The target is an Ig-like domain-containing protein from Microbacterium.

Target sequence: MLRALDTGRPRPYRVPWSVHRAEDRHPTVTNTSAEPADFVRVFRSDGVSEHLGQVLPGEDVALCLCGTDPDSLVVTVAWYRWRTDEEYCWRFVL

Starting binder: QGELLARYVFILKERVDDPYDARNIVLEKLGLSATEEELNKYSIETRGPDERIIYVEKDGKGILAFYYPLANPPTIIVYIERN

Here is the predicted structure of the unmutated complex.
Amino acid sequence: MLRALDTGRPRPYRVPWSVHRAEDRHPTVTNTSAEPADFVRVFRSDGVSEHLGQVLPGEDVALCLCGTDPDSLVVTVAWYRWRTDEEYCWRFVL
Amino acid sequence: QGELLARYVFILKERVDDPYDARNIVLEKLGLSATEEELNKYSIETRGPDERIIYVEKDGKGILAFYYPLANPPTIIVYIERN
Repeated sequence: MLRALDTGRPRPYRVPWSVHRAEDRHPTVTNTSAEPADFVRVFRSDGVSEHLGQVLPGEDVALCLCGTDPDSLVVTVAWYRWRTDEEYCWRFVL
Repeated sequence: QGELLARYVFILKERVDDPYDARNIVLEKLGLSATEEELNKYSIETRGPDERIIYVEKDGKGILAFYYPLANPPTIIVYIERN
């Protein structure tokens, strides 16, 4: 049986992250949504990863870019929605 | 409300592990391009190793793709809906 047309799914999940980059400090990621993001992990295209744990609504988290050129990085954020087993990812360029 | 406009089944010659590469394949097969804003609006949902759910809004339409990388052959089912 093919999966139903997802008629019970109200709509896709908008990216909750906002990235802010300043010339003289680490870039930050902000959870702009109204819910916590659980088990947040950040993967850099150069193979470095970072575990941020839970990121609360409105919380800013600095990303470590030590030892790299931030203009060349592709970053993937992976997380679970609060109190679910639903995993999501989002990829951005600094 | 979403009116179904089209449904496609794309069979892949080989599995694509990166869901963003799978998204690019969907756009290419549909003959579409998308701006960074259009592509970055929605998160990709993963449901374990065997399903990726990809959504792109383009020109007043929703492109909903279900990617099954572990199917044999790997398969993408795409629904086009009017927003």

All structures and outcomes here were computed, and none was measured experimentally.

## Round 1: Y20Q and N40Y

Binder Tyr20, in helix 1, lay against target Cys89, Trp90 and Arg91 and hydrogen-bonded to the backbone there. Asn40, in helix 2, only grazed target Val15, Trp90 and Arg91. Relative to the starting parent, Y20Q with N40Y made a poorer predicted binder. No reliable pose emerged. Losing the ring at 20 may have hurt, but neither mutation was tested alone.

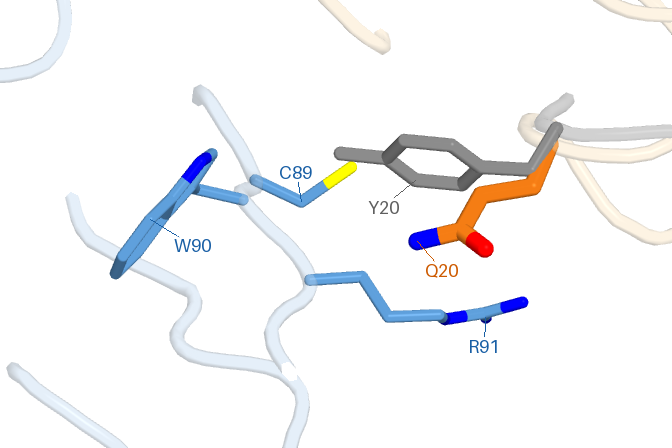
Y20Q overlaid on the parent's pose near target Cys89, Trp90 and Arg91, with the old side chain gray, the new orange and the target blue. Here and below, any dashes link polar atoms that lie close in one sampled model; the description keeps to bonds found in a majority of the models.

## Round 2: R47Y

Binder Arg47, on strand 2, sat near another positive charge, target Arg9. R47Y was worth a look because it impaired predicted binding. The variant could not be placed with confidence, and the contacts do not explain why removing an apparent repulsion hurt.

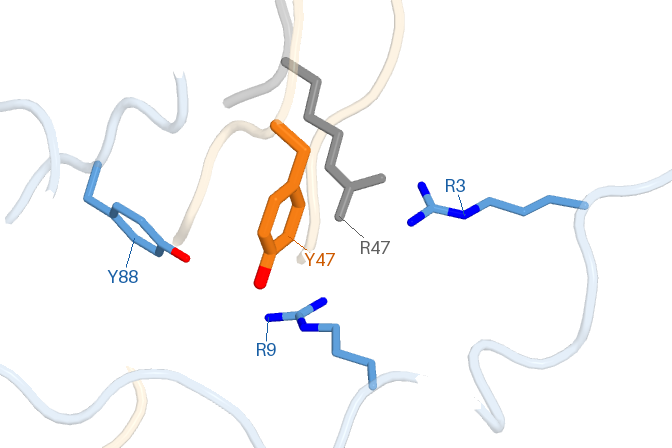
R47Y overlaid on the parent's pose near target Arg3, Arg9 and Tyr88.

## Round 3: Y42R and E45K

The binder's loop residue Tyr42 rested on target Pro12, Tyr13 and Arg14. Glu45, on strand 2, formed a salt bridge with target Arg9 and touched Tyr88, close to Glu86. For Y42R with E45K, the prediction was reduced binding. The pose was uncertain, though both new positive charges could plausibly repel the target's arginines.

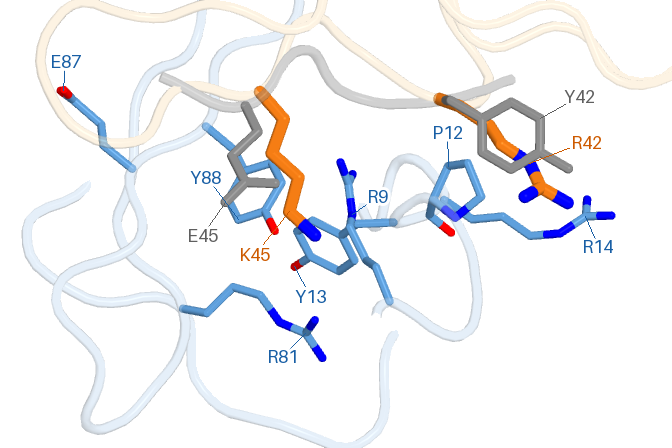
Y42R and E45K overlaid on the parent's pose near target Arg9, Pro12, Arg14 and Tyr88.

## Round 4: S43L and I53D

Ser43, in the same binder loop, paired its backbone with target Tyr13 and touched Trp79 and Tyr88. Ile53, on strand 3, just brushed target Arg9. Compared with the parent, S43L with I53D weakened modelled binding. With no dependable pose, the cause stayed unclear.

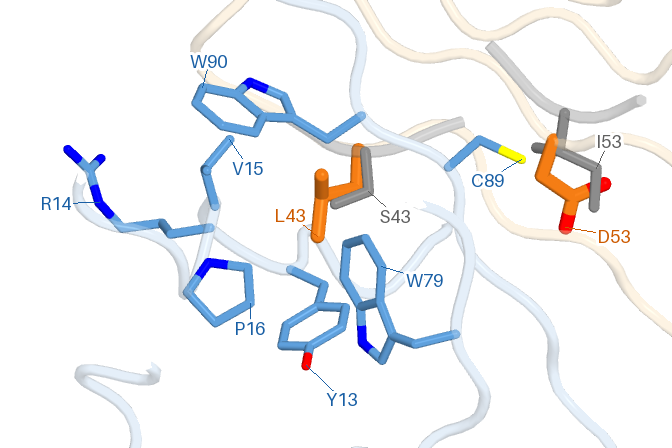
S43L and I53D with target Tyr13, Val15 and Trp79.

## Round 5: Y20F

Y20F removed the hydroxyl through which binder Tyr20 hydrogen-bonded to the backbone of target Cys89 and Arg91. The mutation deserved attention because it greatly improved predicted binding, and the variant became the parent.

Phe20 stayed against target Cys89, Trp90 and Arg91 while the binder shifted. Binder Asn40 gained packing and a hydrogen bond with target Trp90, Ile53 reached target Pro10, and Glu45 lost its salt bridge to target Arg9. Perhaps the hydroxyl cost more to desolvate than its bonds repaid, or held the binder in a less favorable position.

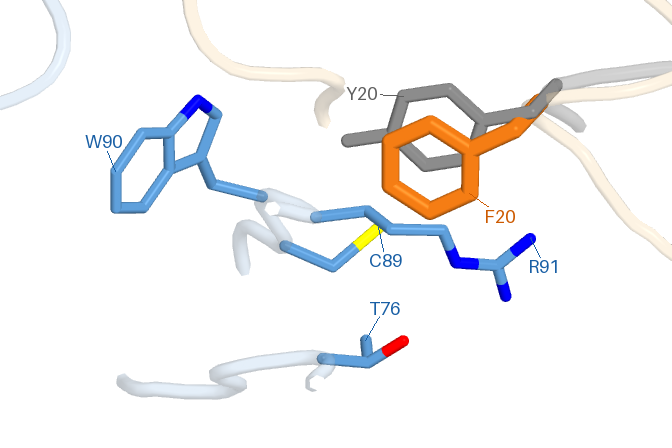
Y20F with target Thr76, Cys89, Trp90 and Arg91.

## Round 6: Y55L and F66Y

Binder Tyr55 (strand 3) and Phe66 (strand 4) covered target Pro12 and Pro10, respectively. The computed call on Y55L with F66Y was much weaker binding. Leu55 still met target Pro12, but Tyr66 moved to target Arg9, and binder Ile53 also left Pro10. Salt bridges rearranged in the shifted pose. Aromatic rings stack well on prolines, so disturbing that fit probably outweighed the new ion pairs.

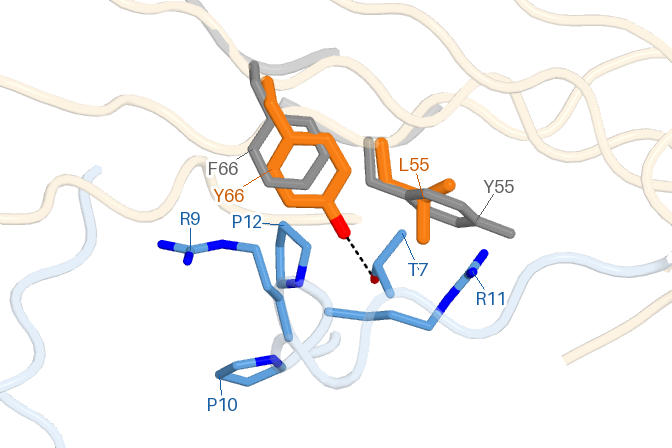
Y55L and F66Y with target Arg9, Pro10 and Pro12.

## Round 7: E45L

Binder Glu45 still touched target Tyr88, near the like-charged Glu86. Relative to the parent, E45L made a roughly equivalent predicted binder and was not kept. Leu45 contacted both residues, suggesting that the charge mattered little here.

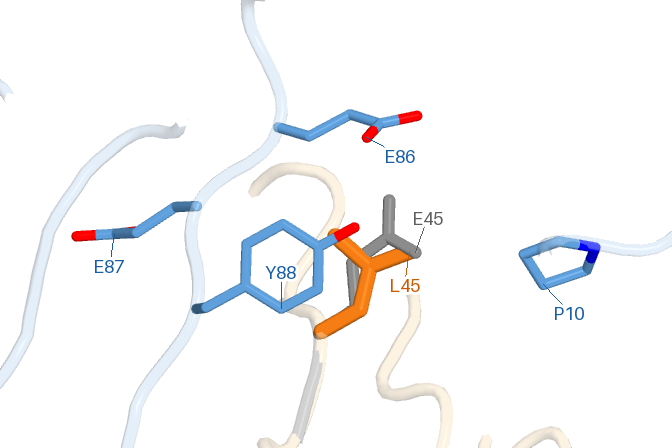
E45L with target Pro10, Glu86 and Tyr88.

## Round 8: N40Y and Y42L

Binder Asn40 hydrogen-bonded to target Trp90, while Tyr42 spanned target Pro12 to Arg14. N40Y with Y42L was notable for severely impairing predicted binding. No trustworthy pose resulted. Crowding at 40 or loss of the flat ring at 42 could be responsible.

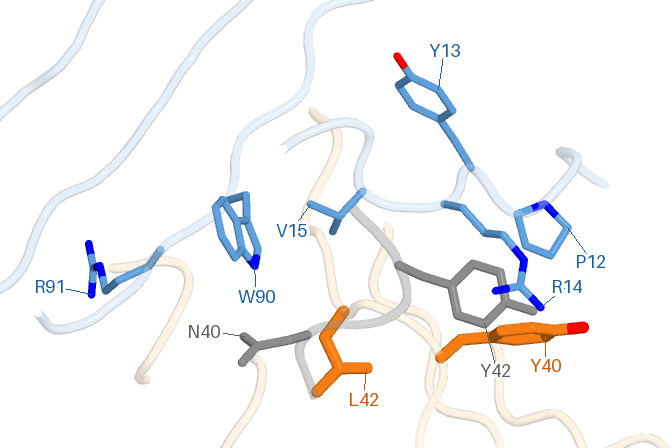
N40Y and Y42L overlaid on the parent's pose near target Pro12, Tyr13, Arg14 and Trp90.

## Round 9: N40G and Y42A

N40G and Y42A cut back the same binder side chains, which met target Trp90 and the Pro12 to Arg14 loop. The prediction was sharply reduced binding, again without a settled pose. Lost contact surface is a likely cause, and glycine may also have loosened helix 2.

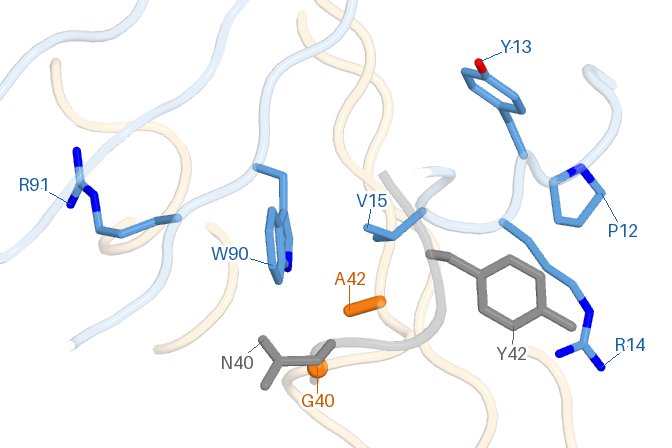
N40G and Y42A overlaid on the parent's pose near target Pro12, Tyr13, Arg14 and Trp90.

## Round 10: E81Q

Binder Glu81, on strand 5, lay along target Arg9 in a salt bridge. Against the parent, E81Q made a far poorer predicted binder. Gln81 only skimmed target Leu5, and a shift pulled binder Ile53 off target Pro10. Since glutamine is about the size of glutamate, the charge was probably what counted.

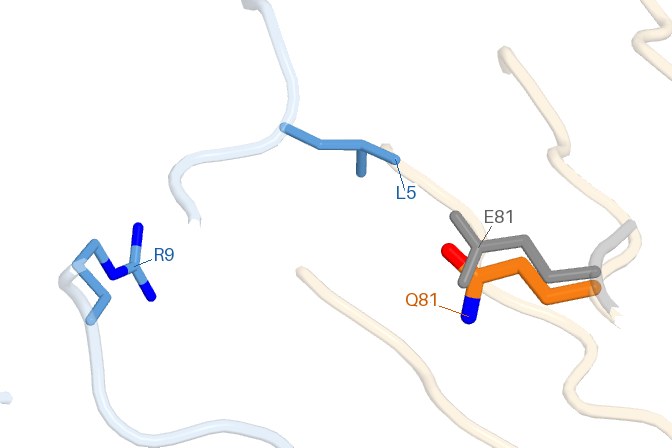
E81Q with target Leu5 and Arg9.

## Round 11: F20W

F20W enlarged the binder ring lying on target Cys89, Trp90 and Arg91. It was instructive because modelled binding fell steeply. Trp20 kept those neighbors, but binder Ile53 and Phe66 both lost target Pro10. The larger indole may have levered the binder away from that loop.

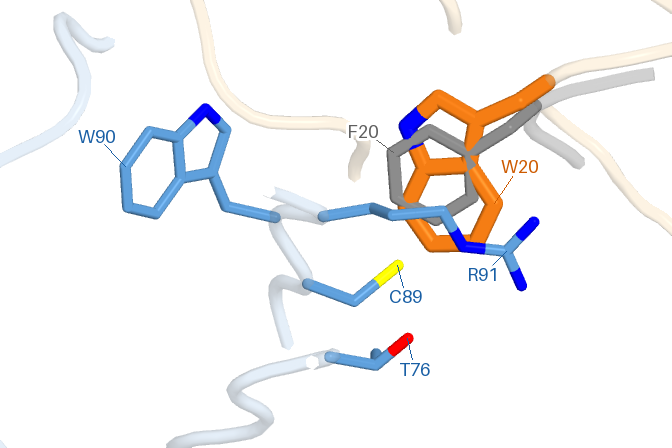
F20W with target Thr76, Cys89, Trp90 and Arg91.

## Round 12: E45L and T46I

On strand 2, binder Glu45 touched target Tyr88, and Thr46 hydrogen-bonded to target Glu87 through both backbone and side chain. The predicted call on E45L with T46I was enhanced binding, and both were carried forward.

In a shifted pose, Leu45 met target Pro12, Glu86 and Tyr88. Ile46 kept the backbone bond and traded the hydroxyl's bonds for packing against target Glu87 and Cys89. Since E45L alone had been neutral, the gain likely came from this nonpolar contact at 46, possibly in concert with Leu45.

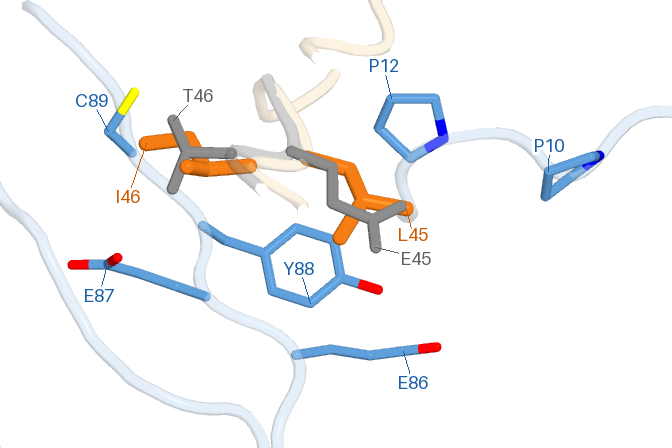
E45L and T46I with target Pro12, Glu86, Glu87, Tyr88 and Cys89.

## Round 13: S43F and L45R

Binder Ser43 hydrogen-bonded to target Tyr13 beside Trp79 and Tyr88, and Leu45 lay among target Pro12, Glu86 and Tyr88. Relative to the parent, S43F with L45R left predicted binding about level, so neither was kept. Arg45 retained target Glu86 and Tyr88. Phe43 spread onto target Tyr13, Arg14 and Val15, but the backbone bonds to Tyr13 and Val15 disappeared. Extra packing may have offset lost pairing.

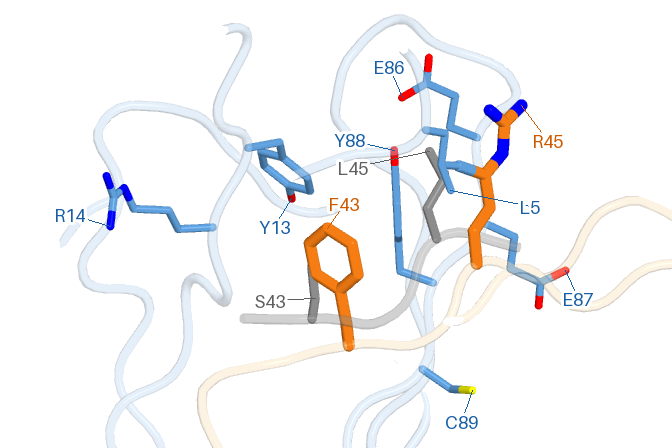
S43F and L45R with target Tyr13, Arg14, Glu86 and Tyr88.

## Round 14: I46H

Binder Ile46 sat against target Glu87 and Cys89. I46H merited a look because it greatly impaired computed binding. His46 kept the same partners, but the pose moved and binder Leu45 and Ile53 lost target Pro12. A polar ring probably suits this strand position less well than β-branched threonine or isoleucine.

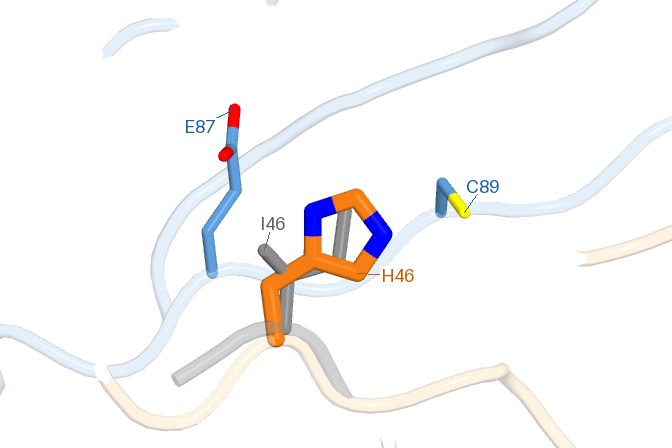
I46H with target Glu87 and Cys89.

## Round 15: N40S and I44F

Binder Asn40 now bonded to target Trp90 through its own backbone, while Ile44, on strand 2, paired with and leaned on target Cys89. For N40S with I44F, the forecast was much weaker binding. Both positions kept their contacts, yet binder Leu45 and Ile53 lost target Pro12, and Tyr55 lost target Arg11. Bulk at 44 is one suspect, but the contacts give no clear answer.

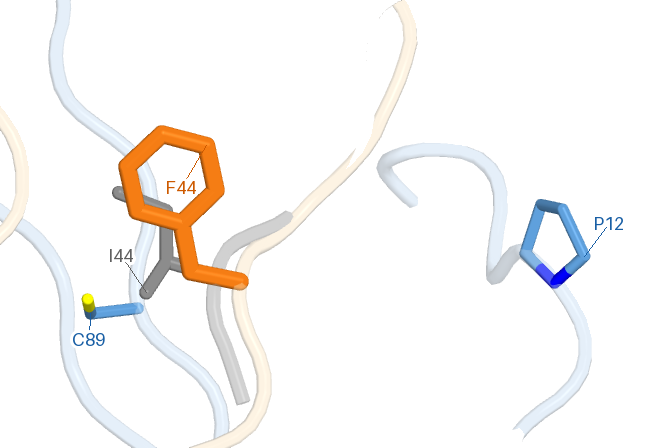
I44F with target Pro12 and Cys89.

## Round 16: S43A

Binder Ser43 sat by target Trp79 and Tyr88, its hydroxyl bonded to the backbone of target Tyr13. Relative to the parent, S43A made a better predicted binder and was carried forward. Ala43 kept the backbone pairing with Tyr13 and nestled against all three aromatics. As the pose adjusted, binder Tyr42 regained target Pro12 while Leu45 and Ile53 left it. A methyl group probably suits these aromatic surroundings better than a hydroxyl.

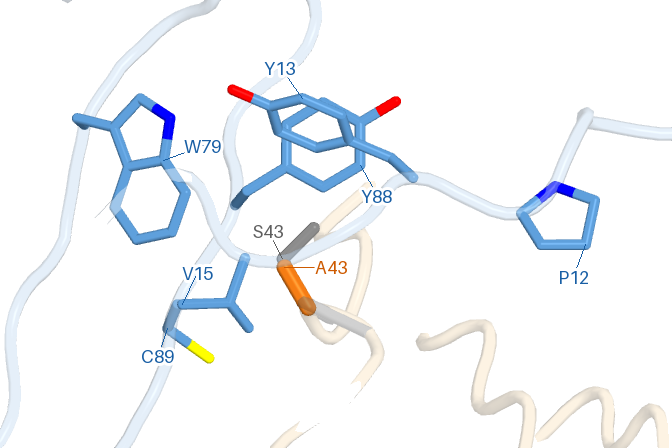
S43A with target Tyr13, Trp79 and Tyr88.

## Round 17: L45Y

Binder Leu45 now contacted target Pro10, Glu86 and Tyr88. L45Y was informative because it hardly moved predicted binding, and the parent stayed. Tyr45 met the same residues, suggesting a tolerant position.

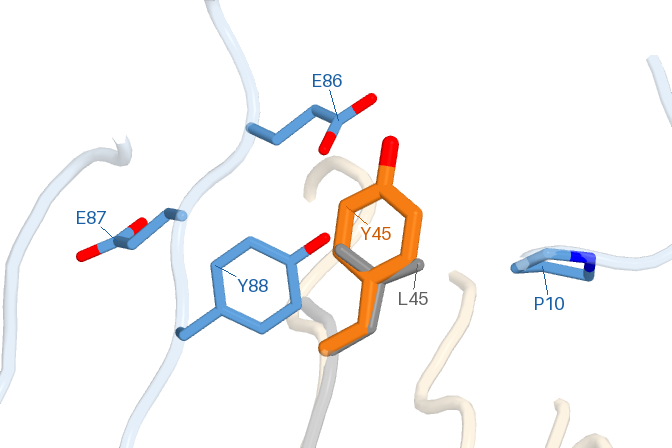
L45Y with target Pro10, Glu86 and Tyr88.

## What the target wants

The best design carried Y20F, S43A, E45L and T46I. It was predicted to bind far better than the start, with a confidently modelled interface.

Best design: QGELLARYVFILKERVDDPFDARNIVLEKLGLSATEEELNKYAILIRGPDERIIYVEKDGKGILAFYYPLANPPTIIVYIERN

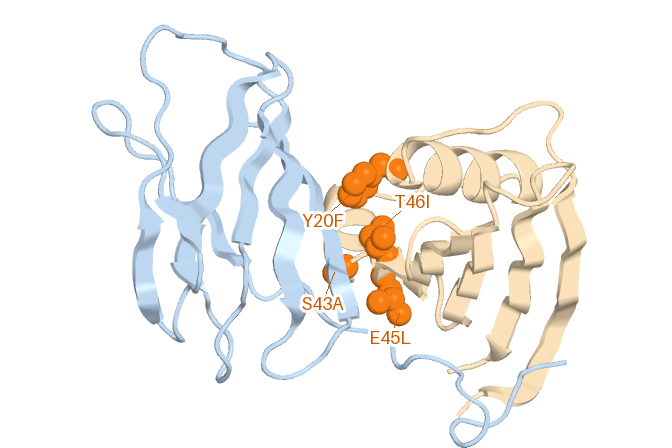
The whole final complex, with the target pale blue, the binder pale orange and side chains that differ from the start as orange spheres.

The predictions favor a binder whose residues 41 to 46 pair their backbone with two target segments, Tyr13 to Val15 and Glu87 to Cys89. Along that stretch they favor alanine at 43 and isoleucine at 46, while 45 accepts varied side chains. Against target Cys89, Trp90 and Arg91, they prefer phenylalanine at binder position 20. At 20, 43 and 46 alike, a nonpolar side chain of similar size was preferred to one with a hydrogen-bonding hydroxyl.

They also favor an acid at binder position 81, facing target Arg9. Binder Asn40, Tyr42, Ile44 and the proline-covering Ile53, Tyr55 and Phe66 look worth keeping, although they were changed only in pairs. The predictions argue against tryptophan at 20, histidine at 46, tyrosine at 47 and, more tentatively, added positive charge near target Arg9 and Arg14.